# Mutating a minibinder against a DUF6879 protein

The site poses a problem of mixed chemistry: nonpolar and aromatic side chains lie among charged ones, across helices, strands and loops. Covering nonpolar surface releases water, but burying a polar group costs energy unless it finds a partner. The target is a DUF6879 domain-containing protein from Pseudonocardiales, possibly a single domain of it, and the binder has 72 residues. All structures here are modeled, so every effect on binding is a prediction rather than a measurement.

Target sequence: MSSIDILALYRGVAQRALRLETRRRYAVSWEDEQLAAWRRGDPAPSNSRIDASDATIREIAESGRRIVRVRFVEVPLTEYERYEFEVGYPDNSAAGEEIRVVDRAVHPELDHVCDDFVLFDEAAVVWYRYDSGDHLTGYEYADEPEVVHDCLALAEQALAVAVPYAEFLASIR

Starting binder: MEGLSPEERQRRLEEFRERARRKAENGEPPESGSFVFDPTLYSEDSPMTPAQRYLYDALKRGDEPNVILVPQ

Predicted complex (target, then binder):
Amino acid sequence: MSSIDILALYRGVAQRALRLETRRRYAVSWEDEQLAAWRRGDPAPSNSRIDASDATIREIAESGRRIVRVRFVEVPLTEYERYEFEVGYPDNSAAGEEIRVVDRAVHPELDHVCDDFVLFDEAAVVWYRYDSGDHLTGYEYADEPEVVHDCLALAEQALAVAVPYAEFLASIR
Amino acid sequence: MEGLSPEERQRRLEEFRERARRKAENGEPPESGSFVFDPTLYSEDSPMTPAQRYLYDALKRGDEPNVILVPQ
């Protein structure tokens, strides 16, 4: 059985990497300084991890492939979600990531969609595991066609109703 | 399969993942094309495949899925 390599999966997509994000918070240690600066109203400090991520997004997007994020939210946004929308997403979007939002209140038919995963083309899926403190603790992988198809169908239903994040922000002001 | 509700699809996925987790916990071989990797079950000295080592190191660095940071 081949080992999972998330790097290879992203770089190897033929057409699209598609991420569903369903949690209200992600406890990411390298973001502590970014979040603290944002709370103070200060400019975001430089961060080599963010820069490298944006460069990777740009590489994929410039080759004609898609990198897509669907973010599930409830209004009002939490502090962490406001930080994501104001600080991280503008840079990711400028690099070429398509960021779309599902407002759970508008789409109750999707209320049970609660897992975070990335679909690589229509070929493989990786779920992210989190603990009760919102820290990433592991991964789960599958490439069985029926499993991938179910994930794809959920993701496509979300995409069908998701709106570009800038339009979403405008709608809640 | 096109007639399945999103709720039914989610339930089927939950059952698949729970089955995979039970197999991993019991030391059973995974179903073809699937596996569970939980880096918290490893230490720096644990034997790991190159992919497992990469995932372990990524978590130790604090790389998270909301940033596509892929160290070379």

Each round mutates the baseline, the best design so far, and is compared with it.

## Round 1

With Pro6 to Leu and Ser34 to Val in place, the binder is predicted to bind better. In the binder's first helix, Pro6 rests against target His112 and Gln157; leucine keeps Gln157 and trades His112 for Leu154. In the binder's strand, Ser34 grazes target Tyr141, Ala142 and Glu144, and valine grazes only Tyr141. Binder Pro39 gains target Thr137, while binder Arg9 loses Leu154.

The leucine pairing may help, as may valine's preference for strands, but their effects cannot be separated. Both mutations enter the baseline.

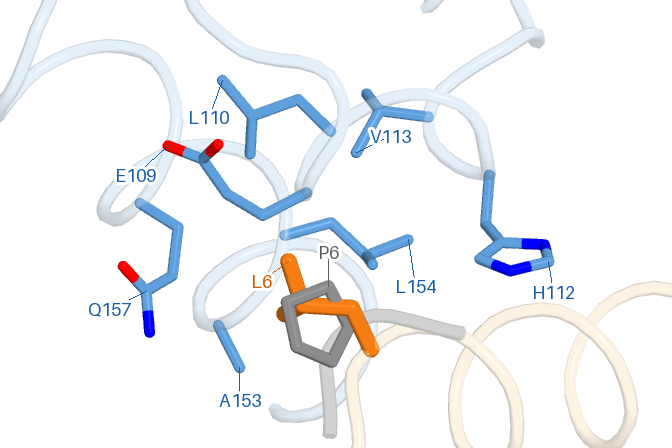
Pro6 to Leu near target His112, Leu154 and Gln157, with the old side chain gray, the new one orange and target residues blue. Throughout, dashed lines are the polar contacts of just the one model drawn; the text follows the consensus of the predictions, so the two can differ.

## Round 2

Gln72 to Asp is computed to be favorable for binding. Neither residue, at the binder's C-terminus, holds a lasting target contact. Elsewhere, binder Gln10, Phe37 and Thr49 gain contact with target Cys114, Tyr139 and Ser3, respectively, and Pro39 loses Thr137. The benefit seems indirect, and its cause is unclear. Asp72 is carried forward.

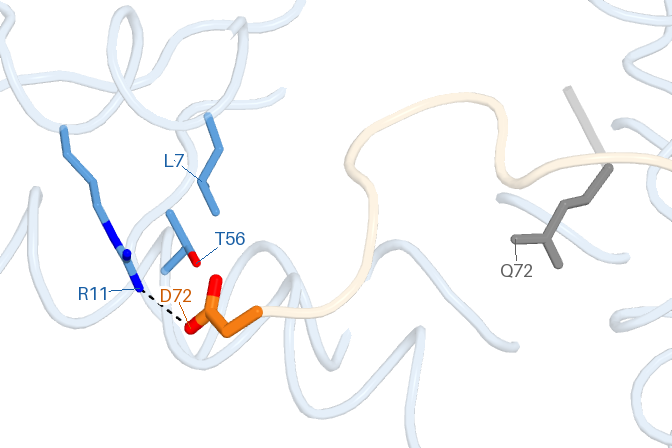
Gln72 to Asp, with the old binder overlaid on the new pose and target Leu7, Arg11 and Thr56 drawn.

## Round 3

Met1 to His and Leu13 to Gly are tried, and modeled binding drops sharply. The variant has no reliable placement on the target. Binder Met1 has no stable contact in the baseline, whereas Leu13, in the first helix, nestles against target Val147, Asp150 and Cys151. Glycine removes that side chain and tends to loosen helices, making it the likelier cause, though it is not tested alone.

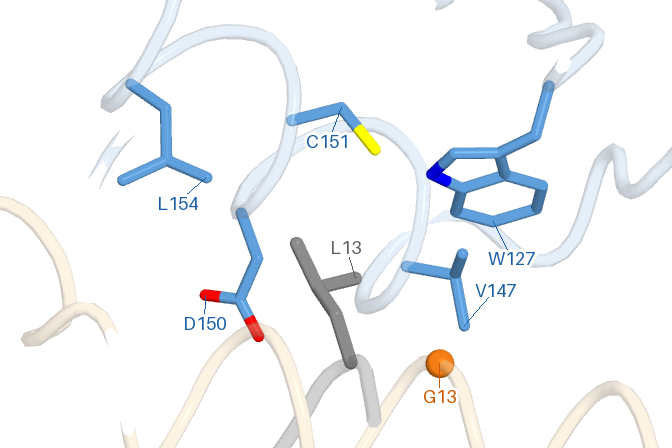
Leu13 to Gly, overlaid on the baseline pose, near target Val147, Asp150 and Cys151.

## Round 4

Predicted binding after Arg12 to Lys and Thr49 to Glu is far worse than the baseline's. The binding geometry becomes uncertain. Binder Arg12, in the first helix, forms a salt bridge with target Asp150; lysine keeps the charge but has less reach. Binder loop residue Thr49 touches target Ser3 and Asp5, where glutamate could meet repulsion. Either mutation may be responsible.

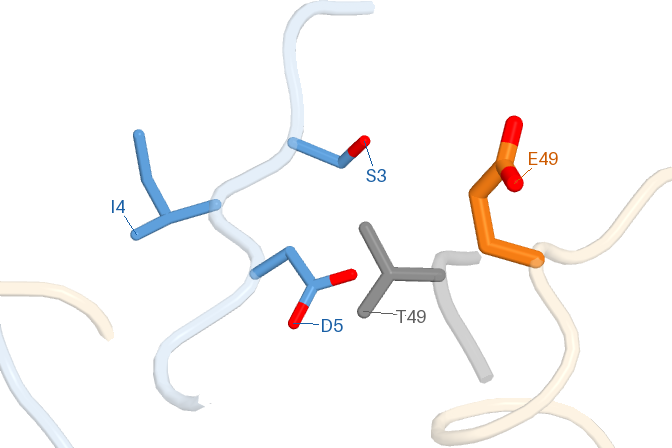
Thr49 to Glu, overlaid on the baseline pose, beside target Ser3, Ile4 and Asp5.

## Round 5

With Glu7 to Gln and Asn66 to His, the binder is expected to bind much worse. It finds no dependable pose. In the baseline, the binder's helical Glu7 lies against target His112, and its loop residue Asn66 against target Trp30. One mutation removes a charge and the other adds a ring, but these contacts do not explain so large a loss.

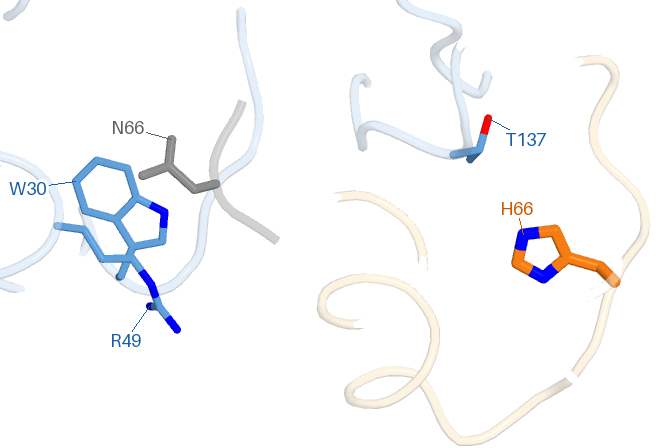
Asn66 to His, overlaid on the baseline pose, with target Trp30, Arg49 and Thr137.

## Round 6

Pro47 to Glu with Asn66 to Ile is strongly unfavorable in the prediction. No convincing complex emerges. Binder Pro47 touches target Met1 and may stiffen its own loop. Isoleucine might seem suited to target Trp30, but it gives up asparagine's hydrogen-bonding ability. Both replacements of Asn66 come with a second mutation, so that position's role stays unresolved.

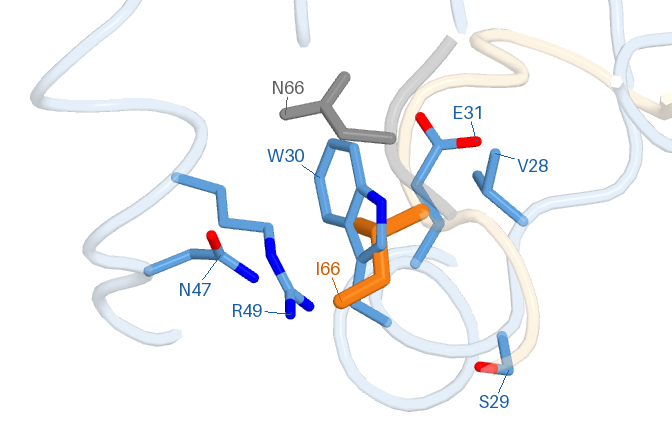
Asn66 to Ile, overlaid on the baseline pose, near target Val28, Trp30 and Arg49.

## Round 7

On trying Arg12 to His and Leu55 to Arg, computed binding falls steeply. The binder's position is left unsettled. Histidine, short and mostly neutral, is unlikely to preserve the salt bridge to target Asp150. Binder Leu55, in the second helix, covers target Leu136 and Tyr139, a largely nonpolar surface that probably suits a charge poorly. The blame cannot be divided.

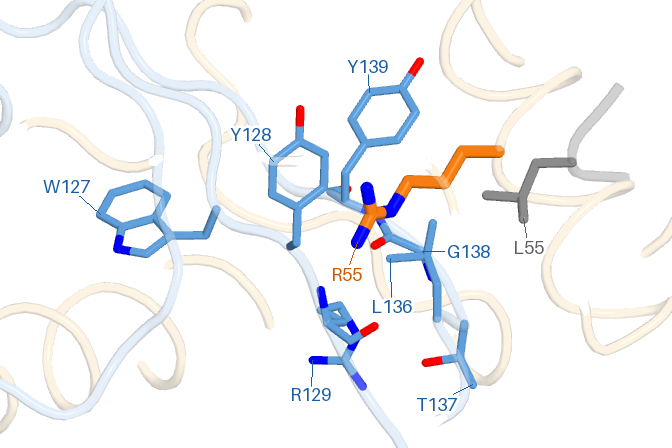
Leu55 to Arg, overlaid on the baseline pose, near target Leu136, Thr137 and Tyr139.

## Round 8

After Glu7 to Asn and Phe37 to Tyr, predicted binding is much poorer than the baseline's. Binder Asn7 keeps its contact with target His112 and adds a hydrogen bond to it. Tyr37, in the binder's strand, retains both packing and backbone pairing with target Tyr139.

The pose shifts, however. Binder Leu6 gains His112, but binder Gln10, Phe16 and Phe35 lose target Cys114, Trp127 and Ser2, respectively. These scattered losses may outweigh the new hydrogen bond.

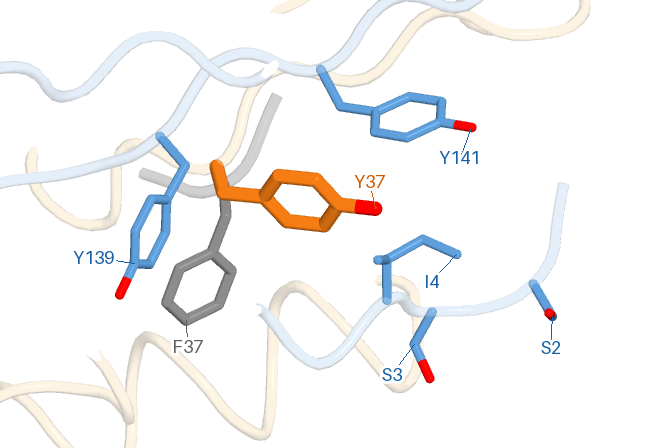
Phe37 to Tyr beside target Ile4, Tyr139 and Tyr141.

## Round 9

With Glu64 to Phe alone, the binder is predicted to bind far worse. Its placement is no longer trustworthy. In the baseline, this binder loop residue touches target Val28 and His135, and hydrogen-bonds to His135 and the backbone of Ser29. A phenyl ring cannot replace those bonds and may be too bulky here.

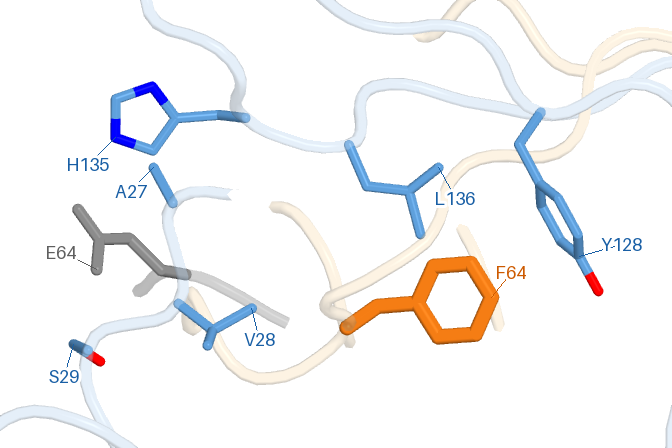
Glu64 to Phe, overlaid on the baseline pose, near target Val28, Ser29 and His135.

## Round 10

Gln52 to Asn with Pro65 to Ala is modeled as highly unfavorable. The complex is poorly defined. Binder Gln52, in the second helix, hydrogen-bonds to target Tyr139 and the backbone of target Ile4; asparagine's shorter arm may not reach. Binder Pro65 only brushes target Trp30 and Leu136, but could shape its loop. Neither effect is isolated.

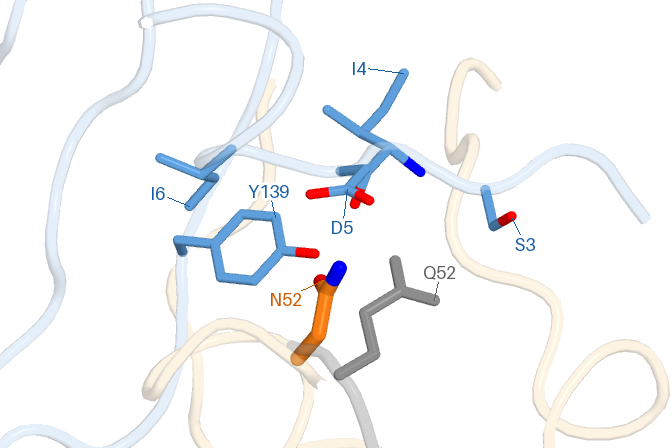
Gln52 to Asn, overlaid on the baseline pose, near target Ile4 and Tyr139.

## Round 11

Arg9 to Glu is tried, and predicted binding drops heavily. No credible pose remains. Binder Arg9, in the first helix, lies along target Asp150 and Ala153 and makes a salt bridge with Asp150. Reversing the charge removes that attraction and probably adds repulsion.

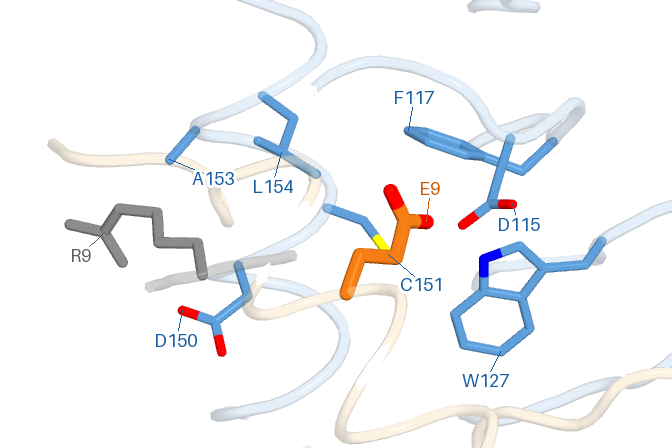
Arg9 to Glu, overlaid on the baseline pose, near target Asp150, Ala153 and Leu154.

## Round 12

Expected binding after Arg9 to Phe is far below the baseline's. The model cannot place this variant with confidence. Phenylalanine could offer packing against target Ala153 but no charge for Asp150. Since both an acidic and a neutral replacement fare badly, the lost salt bridge is a better common explanation than repulsion.

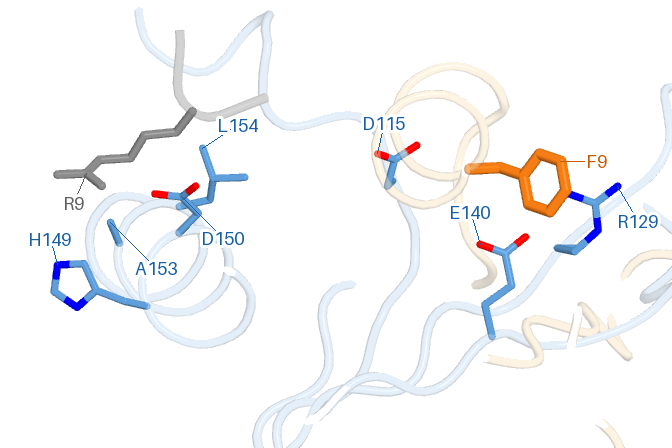
Arg9 to Phe, overlaid on the baseline pose, near target His149, Asp150 and Ala153.

## Round 13

With Arg17 to Leu and Phe35 to Leu, the binder is computed to bind much worse. Its orientation becomes doubtful. The binder's helical Arg17 forms salt bridges with target Asp115 and Glu140 and leans on Trp127; leucine cannot pair with the acids. Binder strand residue Phe35 contacts target Ser2, Ile4, Tyr139 and Tyr141, and pairs with the Tyr141 backbone. Leucine could keep that pairing but would cover less surface. Both losses may contribute.

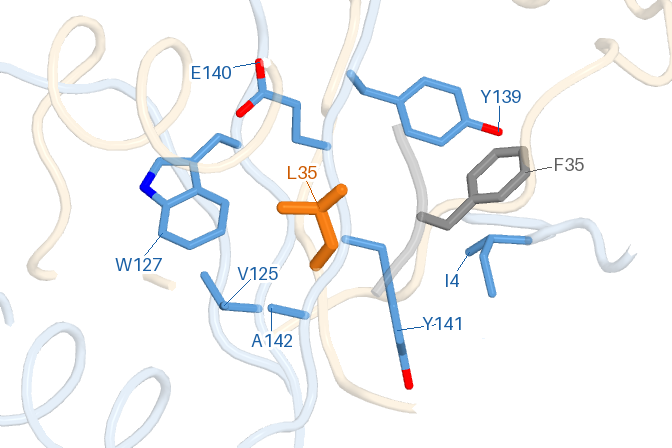
Phe35 to Leu, overlaid on the baseline pose, near target Ile4, Tyr139 and Tyr141.

## Round 14

Val36 to Arg with Ile68 to Phe is predicted to be very unfavorable. No well-supported pose results. Binder strand residue Val36 touches target Glu140, and binder loop residue Ile68 just skims target Ser53. Arginine looks complementary to Glu140, but binder Arg17 and Arg21 already engage that acid in the starting design, so positive charges might crowd. The larger ring at position 68 could also matter.

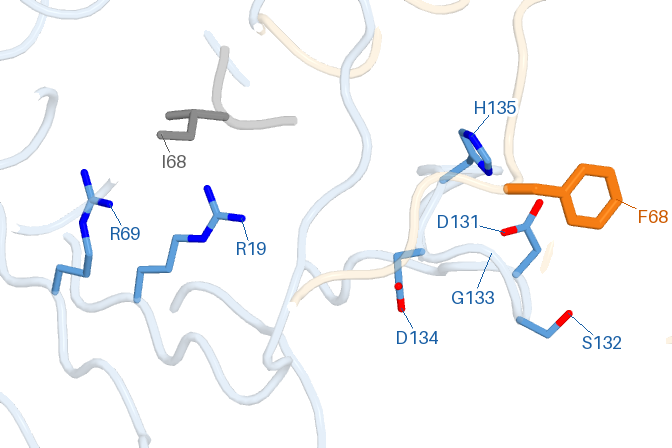
Ile68 to Phe, overlaid on the baseline pose, with target Arg19, Arg69 and His135 among the residues drawn.

## Round 15

Gln10 to Leu and Pro39 to Ala are tried, and modeled binding rises sharply. In the binder's first helix, Gln10 touches target His112 and Cys114 and hydrogen-bonds to Asp115; leucine keeps only His112 and adds Leu154. Just beyond the binder's strand, Pro39 grazes target Thr137 and Gly138. Alanine, which has the backbone NH that proline lacks, makes a backbone hydrogen bond with Thr137.

The pose shifts. Binder Leu6 trades target Gln157 for Val113, and binder Leu13 reaches Leu154. Binder Glu7 loses His112, Phe35 loses Ser2, and Arg17 nears the like charge of target Arg129. A leucine cluster and extended backbone pairing plausibly outweigh these costs, though neither mutation can be credited alone. Both join the baseline.

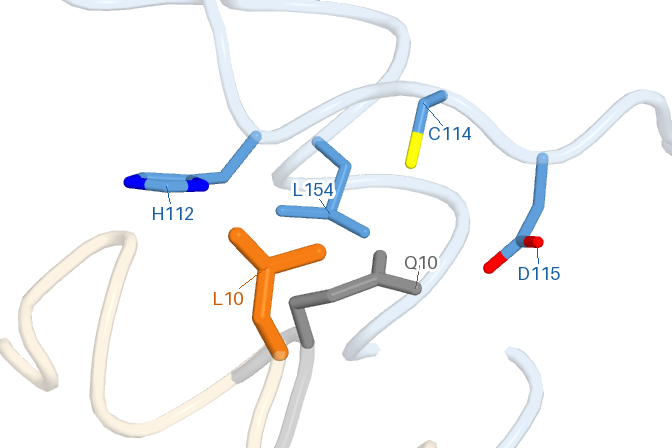
Gln10 to Leu among target His112, Cys114, Asp115 and Leu154.

## Round 16

Predicted binding after Phe37 to Ile and Leu69 to Phe is far weaker than the baseline's. Binder Ile37 preserves the backbone hydrogen bond with target Tyr139. Phe69, in the binder's tail, keeps leucine's contact with target Ser3 and adds target Met1. The contacts do not account for the decline.

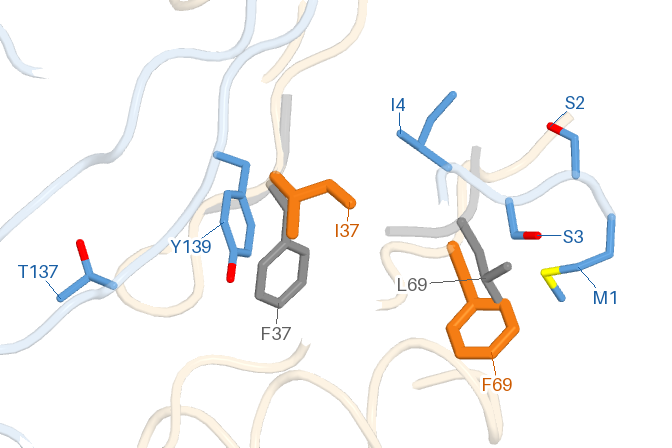
Leu69 to Phe and Phe37 to Ile, near target Met1, Ser3 and Tyr139.

## Round 17

With Gly33 to Phe, the binder is expected to bind far worse. Gly33, in the loop before the binder's strand, makes a backbone hydrogen bond with target Asp143. Phenylalanine loses it and touches target Tyr141 instead, while binder Ile68 loses target Ile6. Glycine probably permits a backbone geometry that the bulkier residue disfavors.

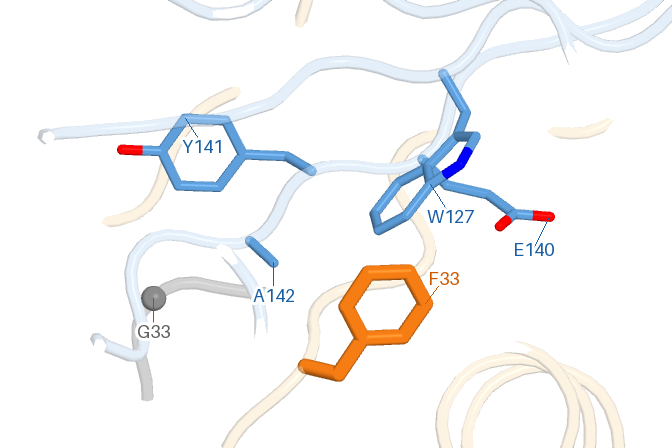
Gly33 to Phe, with the old binder overlaid on the new pose, near target Glu140, Tyr141 and Ala142.

## What this target wants

The best design comes from round 15 and carries Pro6 to Leu, Gln10 to Leu, Ser34 to Val, Pro39 to Ala and Gln72 to Asp. Its interface is modeled with confidence, and it is predicted to bind far better than the start.

Final binder: MEGLSLEERLRRLEEFRERARRKAENGEPPESGVFVFDATLYSEDSPMTPAQRYLYDALKRGDEPNVILVPD

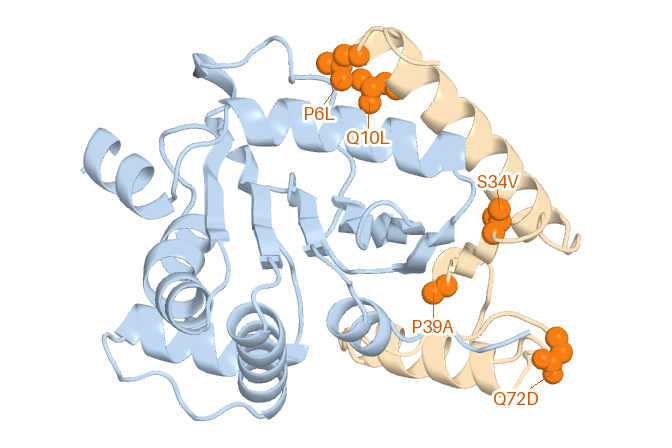
The final complex, with the target pale blue, the binder pale orange and side chains that differ from the start as orange spheres.

The predictions favor a helix that offers both nonpolar and positive side chains. Binder Leu6, Leu10 and Leu13 gather around target Leu154, and Phe16 covers target Ala142 and Val147. Binder Arg9 and Arg12 meet target Asp150, Arg17 meets Asp115 and Glu140, and Arg21 also meets Glu140. The evidence is most direct for keeping Arg9.

They also favor continuous backbone pairing, with binder Gly33, Phe35, Phe37 and Ala39 bonded to target Asp143, Tyr141, Tyr139 and Thr137, respectively. This suggests glycine at position 33 and a free backbone NH at 39. Alongside, binder Asp38 forms a salt bridge with target Arg129, while binder Leu59 and Ile68 supply nonpolar contact with Tyr139.

The predictions argue against glutamate or phenylalanine at binder position 9, and against phenylalanine at 33 or, in the earlier pose, at 64. Paired mutations give weaker warnings against shortening Leu13 or Gln52, charging position 55, and replacing Arg12, Arg17, Phe35 or Phe37. An added contact is no guarantee of better predicted binding, particularly when it displaces a backbone hydrogen bond.